# Computed edits to a nanobody against the thiamine biosynthesis protein ThiS

## The target and the starting design

The most distinctive residue of this site is a phenylalanine on a strand of the target, an aromatic side chain with polar neighbours on either side. The target is the thiamine biosynthesis protein ThiS from Pseudomonadota, a small sulfur carrier, and the binder is a nanobody. Structures and outcomes alike were computed from models of the two chains together; none was measured, and whether any design really binds is unknown.

Target sequence: MSDFITITLNGEHFSTAAQTTLSSLVEQLGMAQGRIAIERNREIVPRSEHAATALENGDVIEIVHAIGGG

Starting nanobody: EVQLQASGGGLVQAGGSLRLSCAASRSLSSFLALGWYRQAPGKQRELVASILSNGDLNYPDSVKGRFAISRDNAENTVYLQMNSLKPEDTAVYYCNTLDRSLRFFWGQGTQVTVSS

Residue numbers simply count along each chain as shown, not by an antibody scheme. The phenylalanine is target Phe14, flanked by His13 and Ser15. Around it the site offers greasy side chains (Leu29, Met31, Ile36, Ile63), acidic ones (Asp3, Glu12) and exposed backbone.

In the starting model, binder Leu52 in CDR2 rested on target Phe14 and Gln28, and Leu32 in CDR1 covered Leu29 and Met31. In CDR3, Leu102 reached Met31, Ile63, Val64 and His65, while Phe104 lay against Glu12. Binder Ser53 and Asn54 paired backbone to backbone with target Gln28. Each trial below changed one binder residue in the running best, which at first was this starting design.

## Trial 1: L102F

The edit L102F was predicted to leave the stability of the complex about the same, so the running best stayed as it was. Binder residue 102 sits in CDR3, where Leu102 touched Met31, Ile63, Val64 and His65 of the target and its backbone hydrogen-bonded to Asn10. Phe102 kept the backbone bond, gave up His65 and gained Ile36. One greasy side chain had replaced another, which may be why little changed.

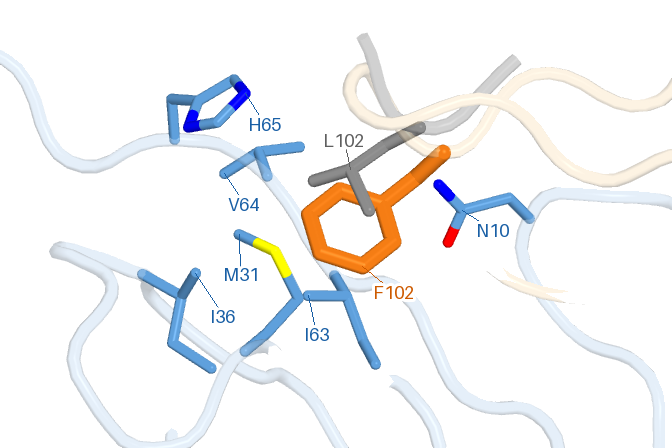
Close-up of L102F, with the old side chain in gray, the new one in orange and target residues Asn10, Met31, Ile36, Ile63, Val64 and His65 in blue. These views use one predicted model apiece and draw its polar contacts as dashes; the discussion ignores those that don't recur across predictions.

## Trial 2: L52I

The edit L52I, in CDR2, was predicted to destabilize the complex and was not carried forward. Leu52 had rested on target Phe14 and Gln28. The model did not place Ile52 reliably, so its new contacts cannot be described. The two side chains are equally greasy and equal in size, so the likelier cause is shape: isoleucine branches closer to the backbone.

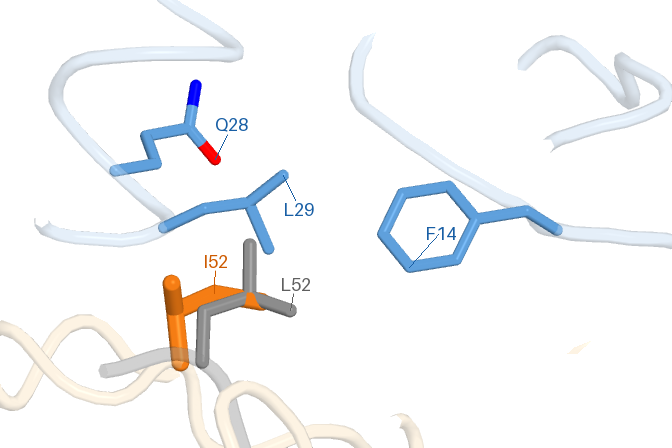
Close-up of L52I beside target residues Phe14, Gln28 and Leu29.

## Trial 3: S50L

With S50L, also in CDR2, the complex was predicted to be stabilized, and the edited design became the running best. Ser50 had made no lasting contact with the target. Leu50 lay against Phe14, probably adding greasy contact where a small polar side chain had offered none.

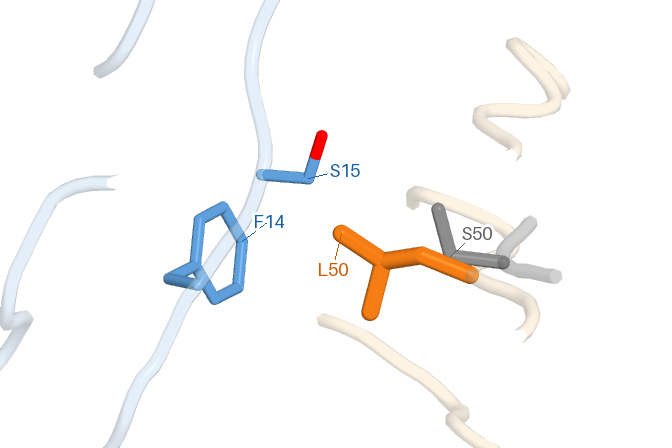
Close-up of S50L beside target residues Phe14 and Ser15.

## Trial 4: L32V

The edit L32V, in CDR1, was predicted to destabilize the complex, and the running best was kept. Leu32 had covered target Leu29 and Met31, two greasy residues. Valine is greasy too but shorter, and its position in the model was uncertain. A plausible reading is that it filled the space over these residues less well.

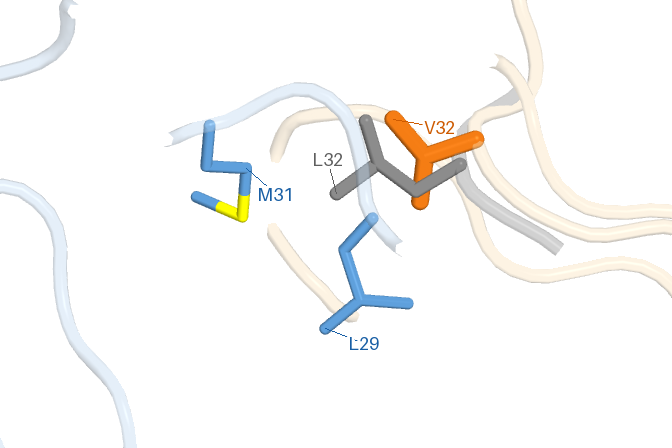
Close-up of L32V beside target residues Leu29 and Met31.

## Trial 5: L32I

At the same CDR1 position, L32I was likewise predicted to destabilize the complex, so Leu32 remained. Isoleucine matches leucine in size, so lost bulk cannot be the explanation here. The different branching may have suited Leu29 and Met31 of the target less well, though the model gave no dependable placement for Ile32 to confirm it.

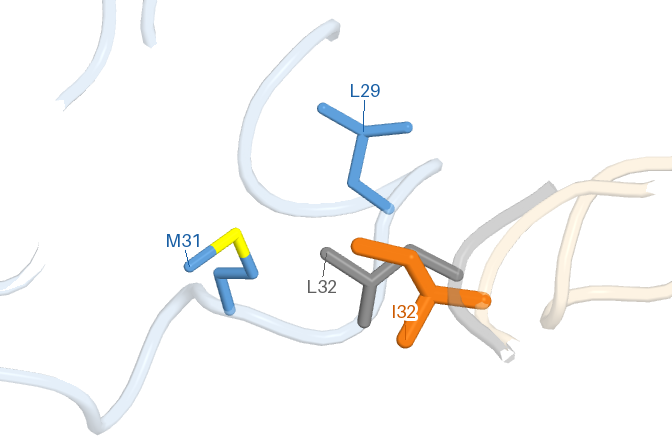
Close-up of L32I beside target residues Leu29 and Met31.

## Trial 6: N58L

N58L, near the end of CDR2, was predicted to destabilize the complex and was set aside. In the running best, the side chain of Asn58 hydrogen-bonded to the backbone of target Ser15 while also touching Phe4. Leu58 kept the contact with Phe4 but, having no polar group, could not keep the hydrogen bond. That loss is the likely cost.

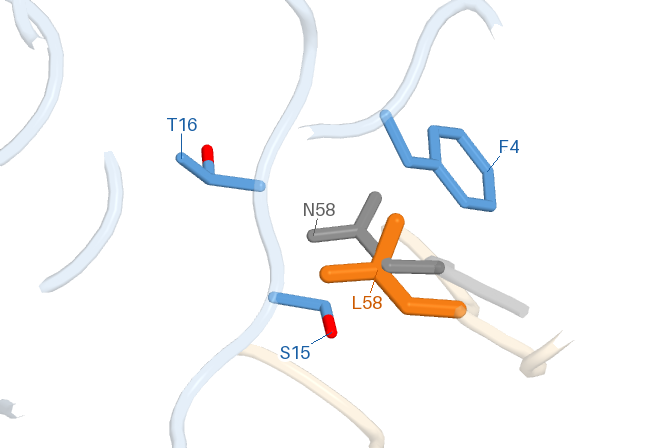
Close-up of N58L beside target residues Phe4, Ser15 and Thr16.

## Trial 7: F104E

The edit F104E, in CDR3, was predicted to destabilize the complex by a large margin, and it was dropped. Phe104 had lain against target Glu12 and Phe14. Glutamate removes the aromatic ring and brings a negative charge towards the negative Glu12, either of which could hurt. Its placement was too uncertain to show which mattered more.

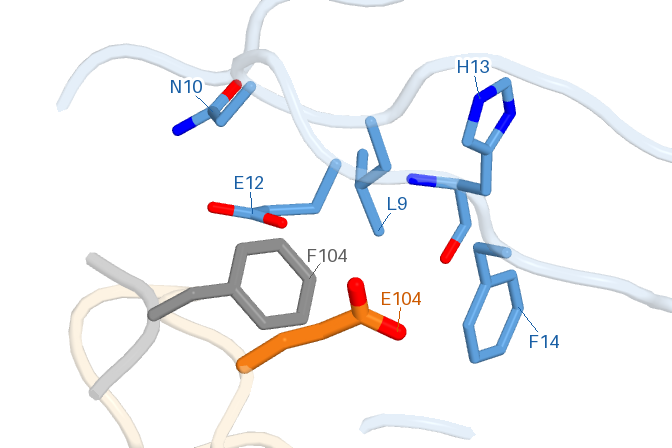
Close-up of F104E beside target residues Leu9, Asn10, Glu12, His13 and Phe14.

## Trial 8: L102S

L102S was predicted to be strongly destabilizing, and Leu102 stayed. This is the CDR3 position that had met Met31, Ile63, Val64 and His65 of the target. Serine is small and polar, so it probably left that largely greasy patch poorly covered. The model offered no trustworthy view of the contacts that remained.

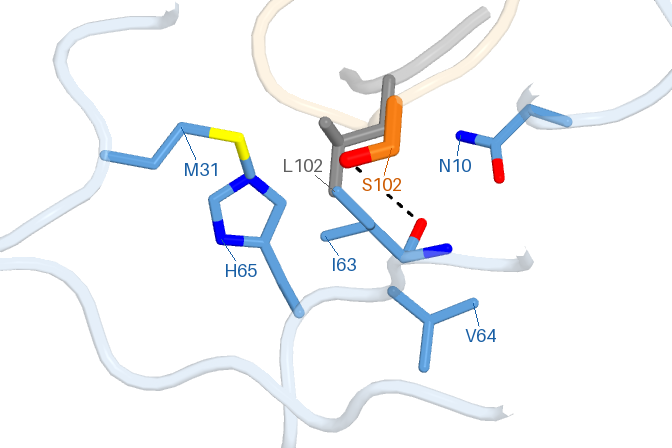
Close-up of L102S beside target residues Asn10, Met31, Ile63, Val64 and His65.

## Trial 9: L50P

The edit L50P was predicted to destabilize the complex greatly, leaving the running best unchanged. It replaced the CDR2 leucine that rested on target Phe14. Proline is greasy but smaller, and its ring restricts the backbone, so it may have disturbed the loop as well as the contact. The residue could not be placed with any certainty.

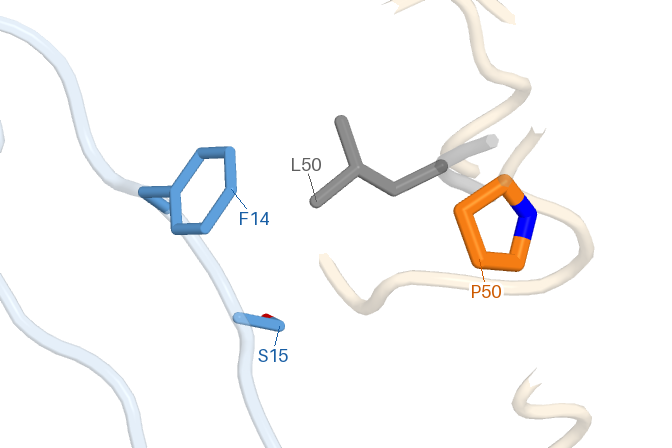
Close-up of L50P beside target residues Phe14 and Ser15.

## Trial 10: N58F

N58F was predicted to destabilize the complex, and Asn58 was retained. The asparagine side chain had bonded to the backbone of target Ser15 and touched Phe4. Phenylalanine might seem a natural partner for Phe4, but it cannot make asparagine's hydrogen bond, which again is the probable loss. Where the new ring would sit was left unsettled.

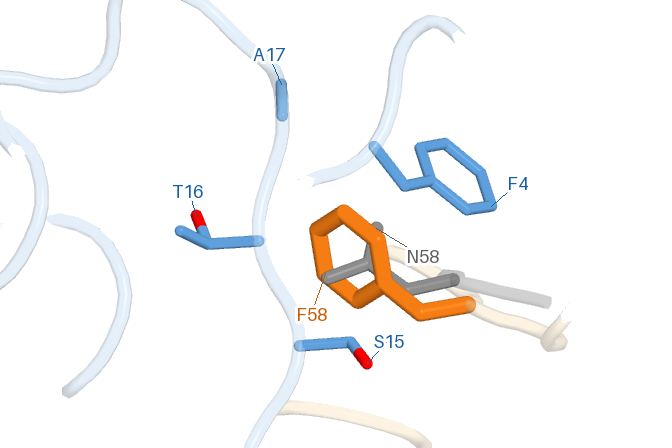
Close-up of N58F beside target residues Phe4, Ser15, Thr16 and Ala17.

## Trial 11: L50Y

The edit L50Y was predicted to destabilize the complex and was not adopted. An aromatic side chain in CDR2 might have been expected to suit target Phe14, which Leu50 already touched. Tyrosine is larger, however, and carries a polar hydroxyl; the space available may not have accommodated it. No reliable contacts were modelled for Tyr50.

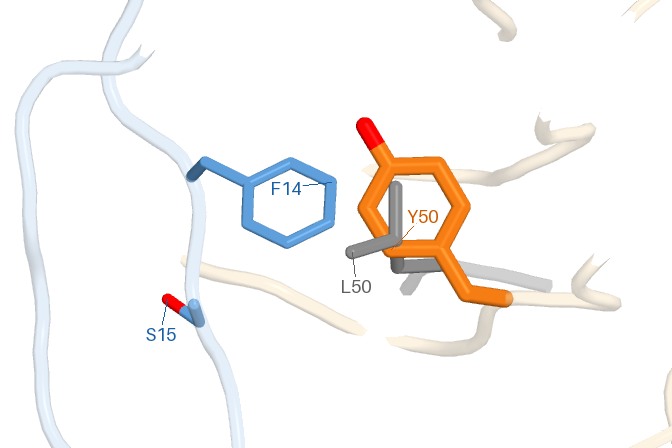
Close-up of L50Y beside target residues Phe14 and Ser15.

## Trial 12: F104K

F104K was predicted to be heavily destabilizing, so Phe104 was kept in CDR3. Lysine carries the charge that should attract target Glu12, yet the outcome was as poor in kind as with glutamate. This suggests that the greasy, aromatic character of Phe104, which lay against Phe14 as well as Glu12, counted for more than charge. Lys104 itself had no settled position.

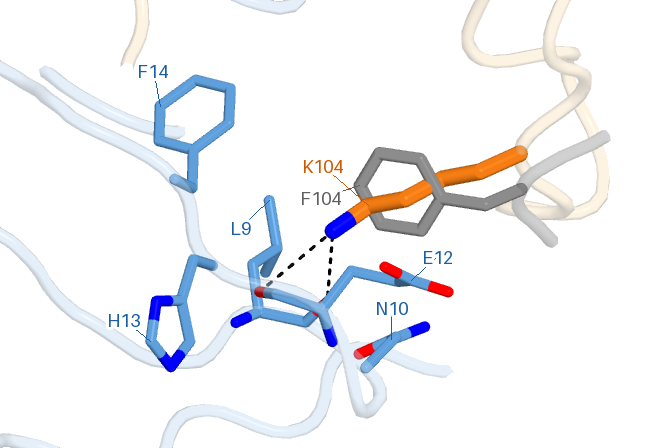
Close-up of F104K beside target residues Leu9, Asn10, Glu12, His13 and Phe14.

## Trial 13: L32S

The edit L32S was predicted to destabilize the complex and was discarded. In CDR1, Ser32 still touched target Leu29 and its side chain gained a hydrogen bond to that residue's backbone, but contact with Met31 disappeared. Elsewhere, binder Arg100 gained a bond to the backbone of Gly30, while Asn54 lost its backbone pairing with Gln28 and Leu102 lost His65. The new polar bonds apparently did not repay the lost greasy contact.

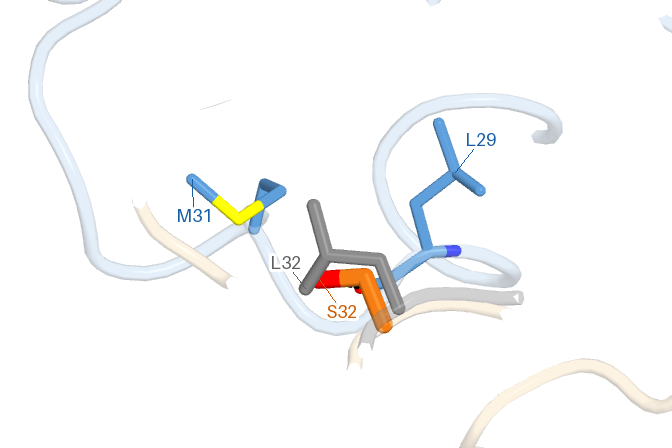
Close-up of L32S beside target residues Leu29 and Met31.

## Trial 14: L102F

L102F, now tested with Leu50 in place, was predicted to stabilize the complex and became part of the running best. Phe102 kept its backbone bond to target Asn10 and its contacts with Met31 and Ile63, exchanging Val64 and His65 for Ile36. Binder Tyr37 also came to rest on His13, and Leu47 on Phe14. The broad aromatic side chain suits this greasy patch, but the same edit had made little difference on the starting design, so its benefit may depend on context.

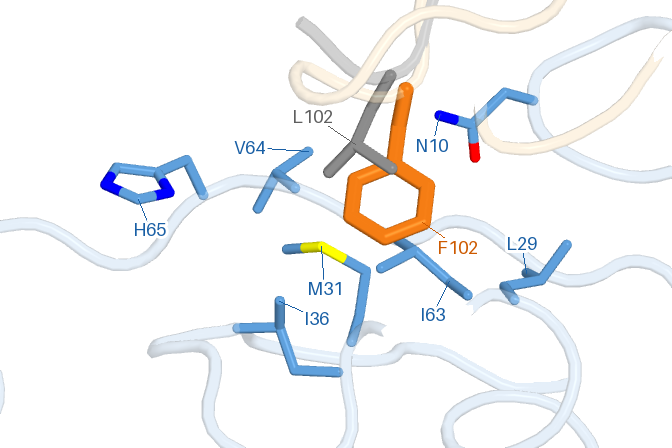
Close-up of L102F beside target residues Asn10, Leu29, Met31, Ile36, Ile63, Val64 and His65.

## Trial 15: L50Y

L50Y, repeated alongside Phe102, was predicted to destabilize the complex severely, and Leu50 stayed. By now the leucine touched both Phe14 and Ser15 of the target. As before, tyrosine's extra size and polarity are the likeliest objections, although its position was again poorly defined.

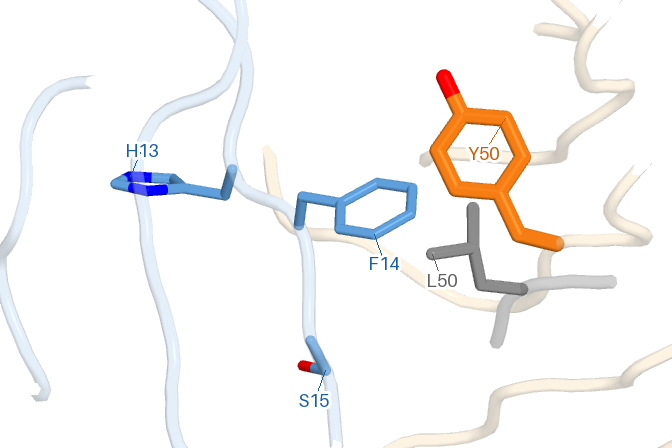
Close-up of L50Y beside target residues His13, Phe14 and Ser15.

## Trial 16: L98V

The edit L98V, at the start of CDR3, was predicted to destabilize the complex by a wide margin and was rejected. Leu98 had only slight contact with target Leu9, Phe14 and Leu29, so direct contacts do not explain so large an effect. Valine is smaller, and the change may have unsettled the loop, but the model did not resolve this.

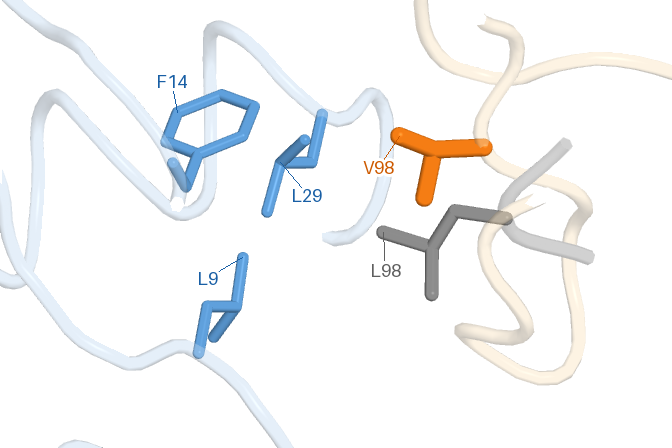
Close-up of L98V beside target residues Leu9, Phe14 and Leu29.

## Trial 17: S53K

S53K was predicted to stabilize the complex, and it was carried forward. In CDR2, Ser53 had touched target Leu29. Lys53 kept that contact, added Gly30, and paired backbone to backbone with Gln28. The longer side chain probably explains the wider reach; the pairing does not depend on lysine's charge, and Ser53 had made it in the starting model.

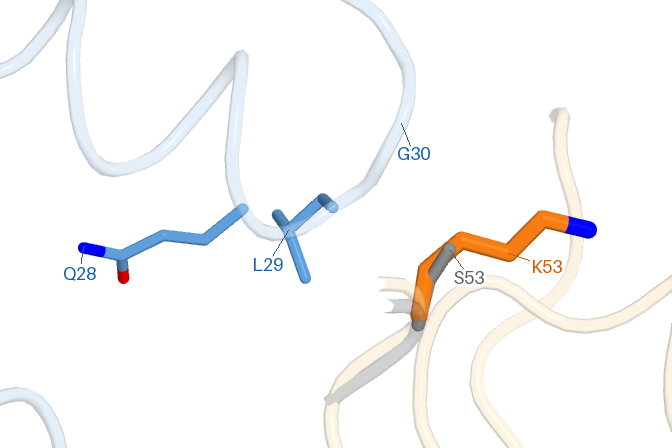
Close-up of S53K beside target residues Gln28, Leu29 and Gly30.

## Trial 18: L52I

L52I, tried again in the updated design, was predicted to destabilize the complex, and Leu52 remained. Ile52 still touched target Phe14 and Gln28, so the losses lay elsewhere: Leu47 left Ser15, Lys53 lost its backbone pairing with Gln28, and Lys64 lost its salt bridge with Asp3. The altered branching may have shifted the surrounding fit.

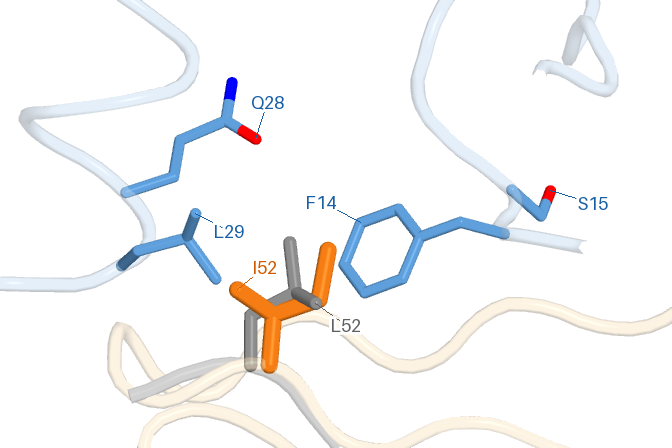
Close-up of L52I beside target residues Phe14, Ser15, Gln28 and Leu29.

## Trial 19: L50I

The edit L50I was predicted to destabilize the complex, and the running best stood. Ile50 kept its contact with target Phe14 but lost Ser15, and binder Phe104 no longer reached Phe14. Size and greasiness were unchanged, so shape is again the likely difference.

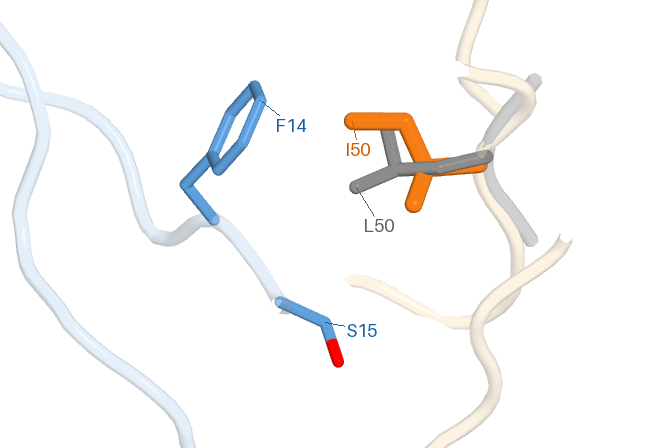
Close-up of L50I beside target residues Phe14 and Ser15.

## The final design

The best design overall carried S50L, L102F and S53K, and was predicted to be far more stable in complex than the starting design. Its modelled interface deserves moderate confidence.

Final nanobody: EVQLQASGGGLVQAGGSLRLSCAASRSLSSFLALGWYRQAPGKQRELVALILKNGDLNYPDSVKGRFAISRDNAENTVYLQMNSLKPEDTAVYYCNTLDRSFRFFWGQGTQVTVSS

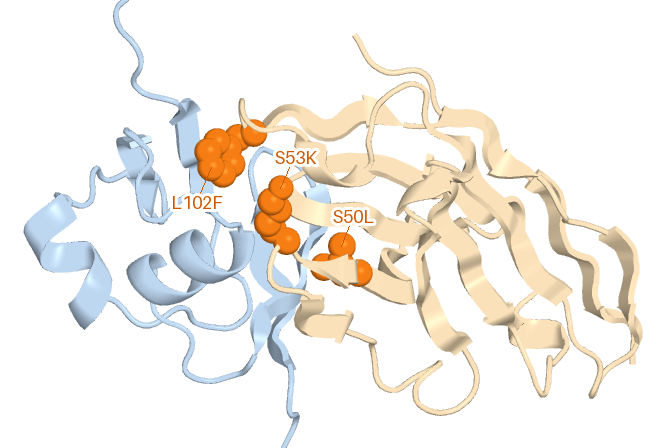
The whole final complex, with the target in pale blue, the binder in pale orange and the side chains that differ from the start as orange spheres.

## What this target wants from a binder

The predictions favor a greasy surface centred on target Phe14, with polar contacts around it. In CDR2, positions 50 and 52 call for leucine. At 50 it outdid serine, proline, tyrosine and isoleucine; at 52 only isoleucine was tried, and it fared worse twice. Position 32 in CDR1 also favors leucine, over Leu29 and Met31.

In CDR3, position 102 needs a large greasy side chain: phenylalanine was neutral at first and favorable later, whereas serine was very poor. Position 104 favors phenylalanine, and a charge of either sign there is best avoided. Leucine is the safer choice at 98, though the contacts do not show why.

Polar chemistry matters at the edges. Asparagine at 58 can bond to the backbone of Ser15, which leucine and phenylalanine cannot. Lysine at 53 looks better than serine, on the evidence of a single trial. In the final model, binder Arg45 and Lys64 also formed salt bridges with Glu12 and Asp3, but neither was tested by an edit of its own.

The broadest caution concerns shape. Every exchange of a leucine for valine or isoleucine was predicted to destabilize the complex, even when the greasy contacts survived. Against this target, the predictions favor keeping those leucines over treating similar side chains as interchangeable.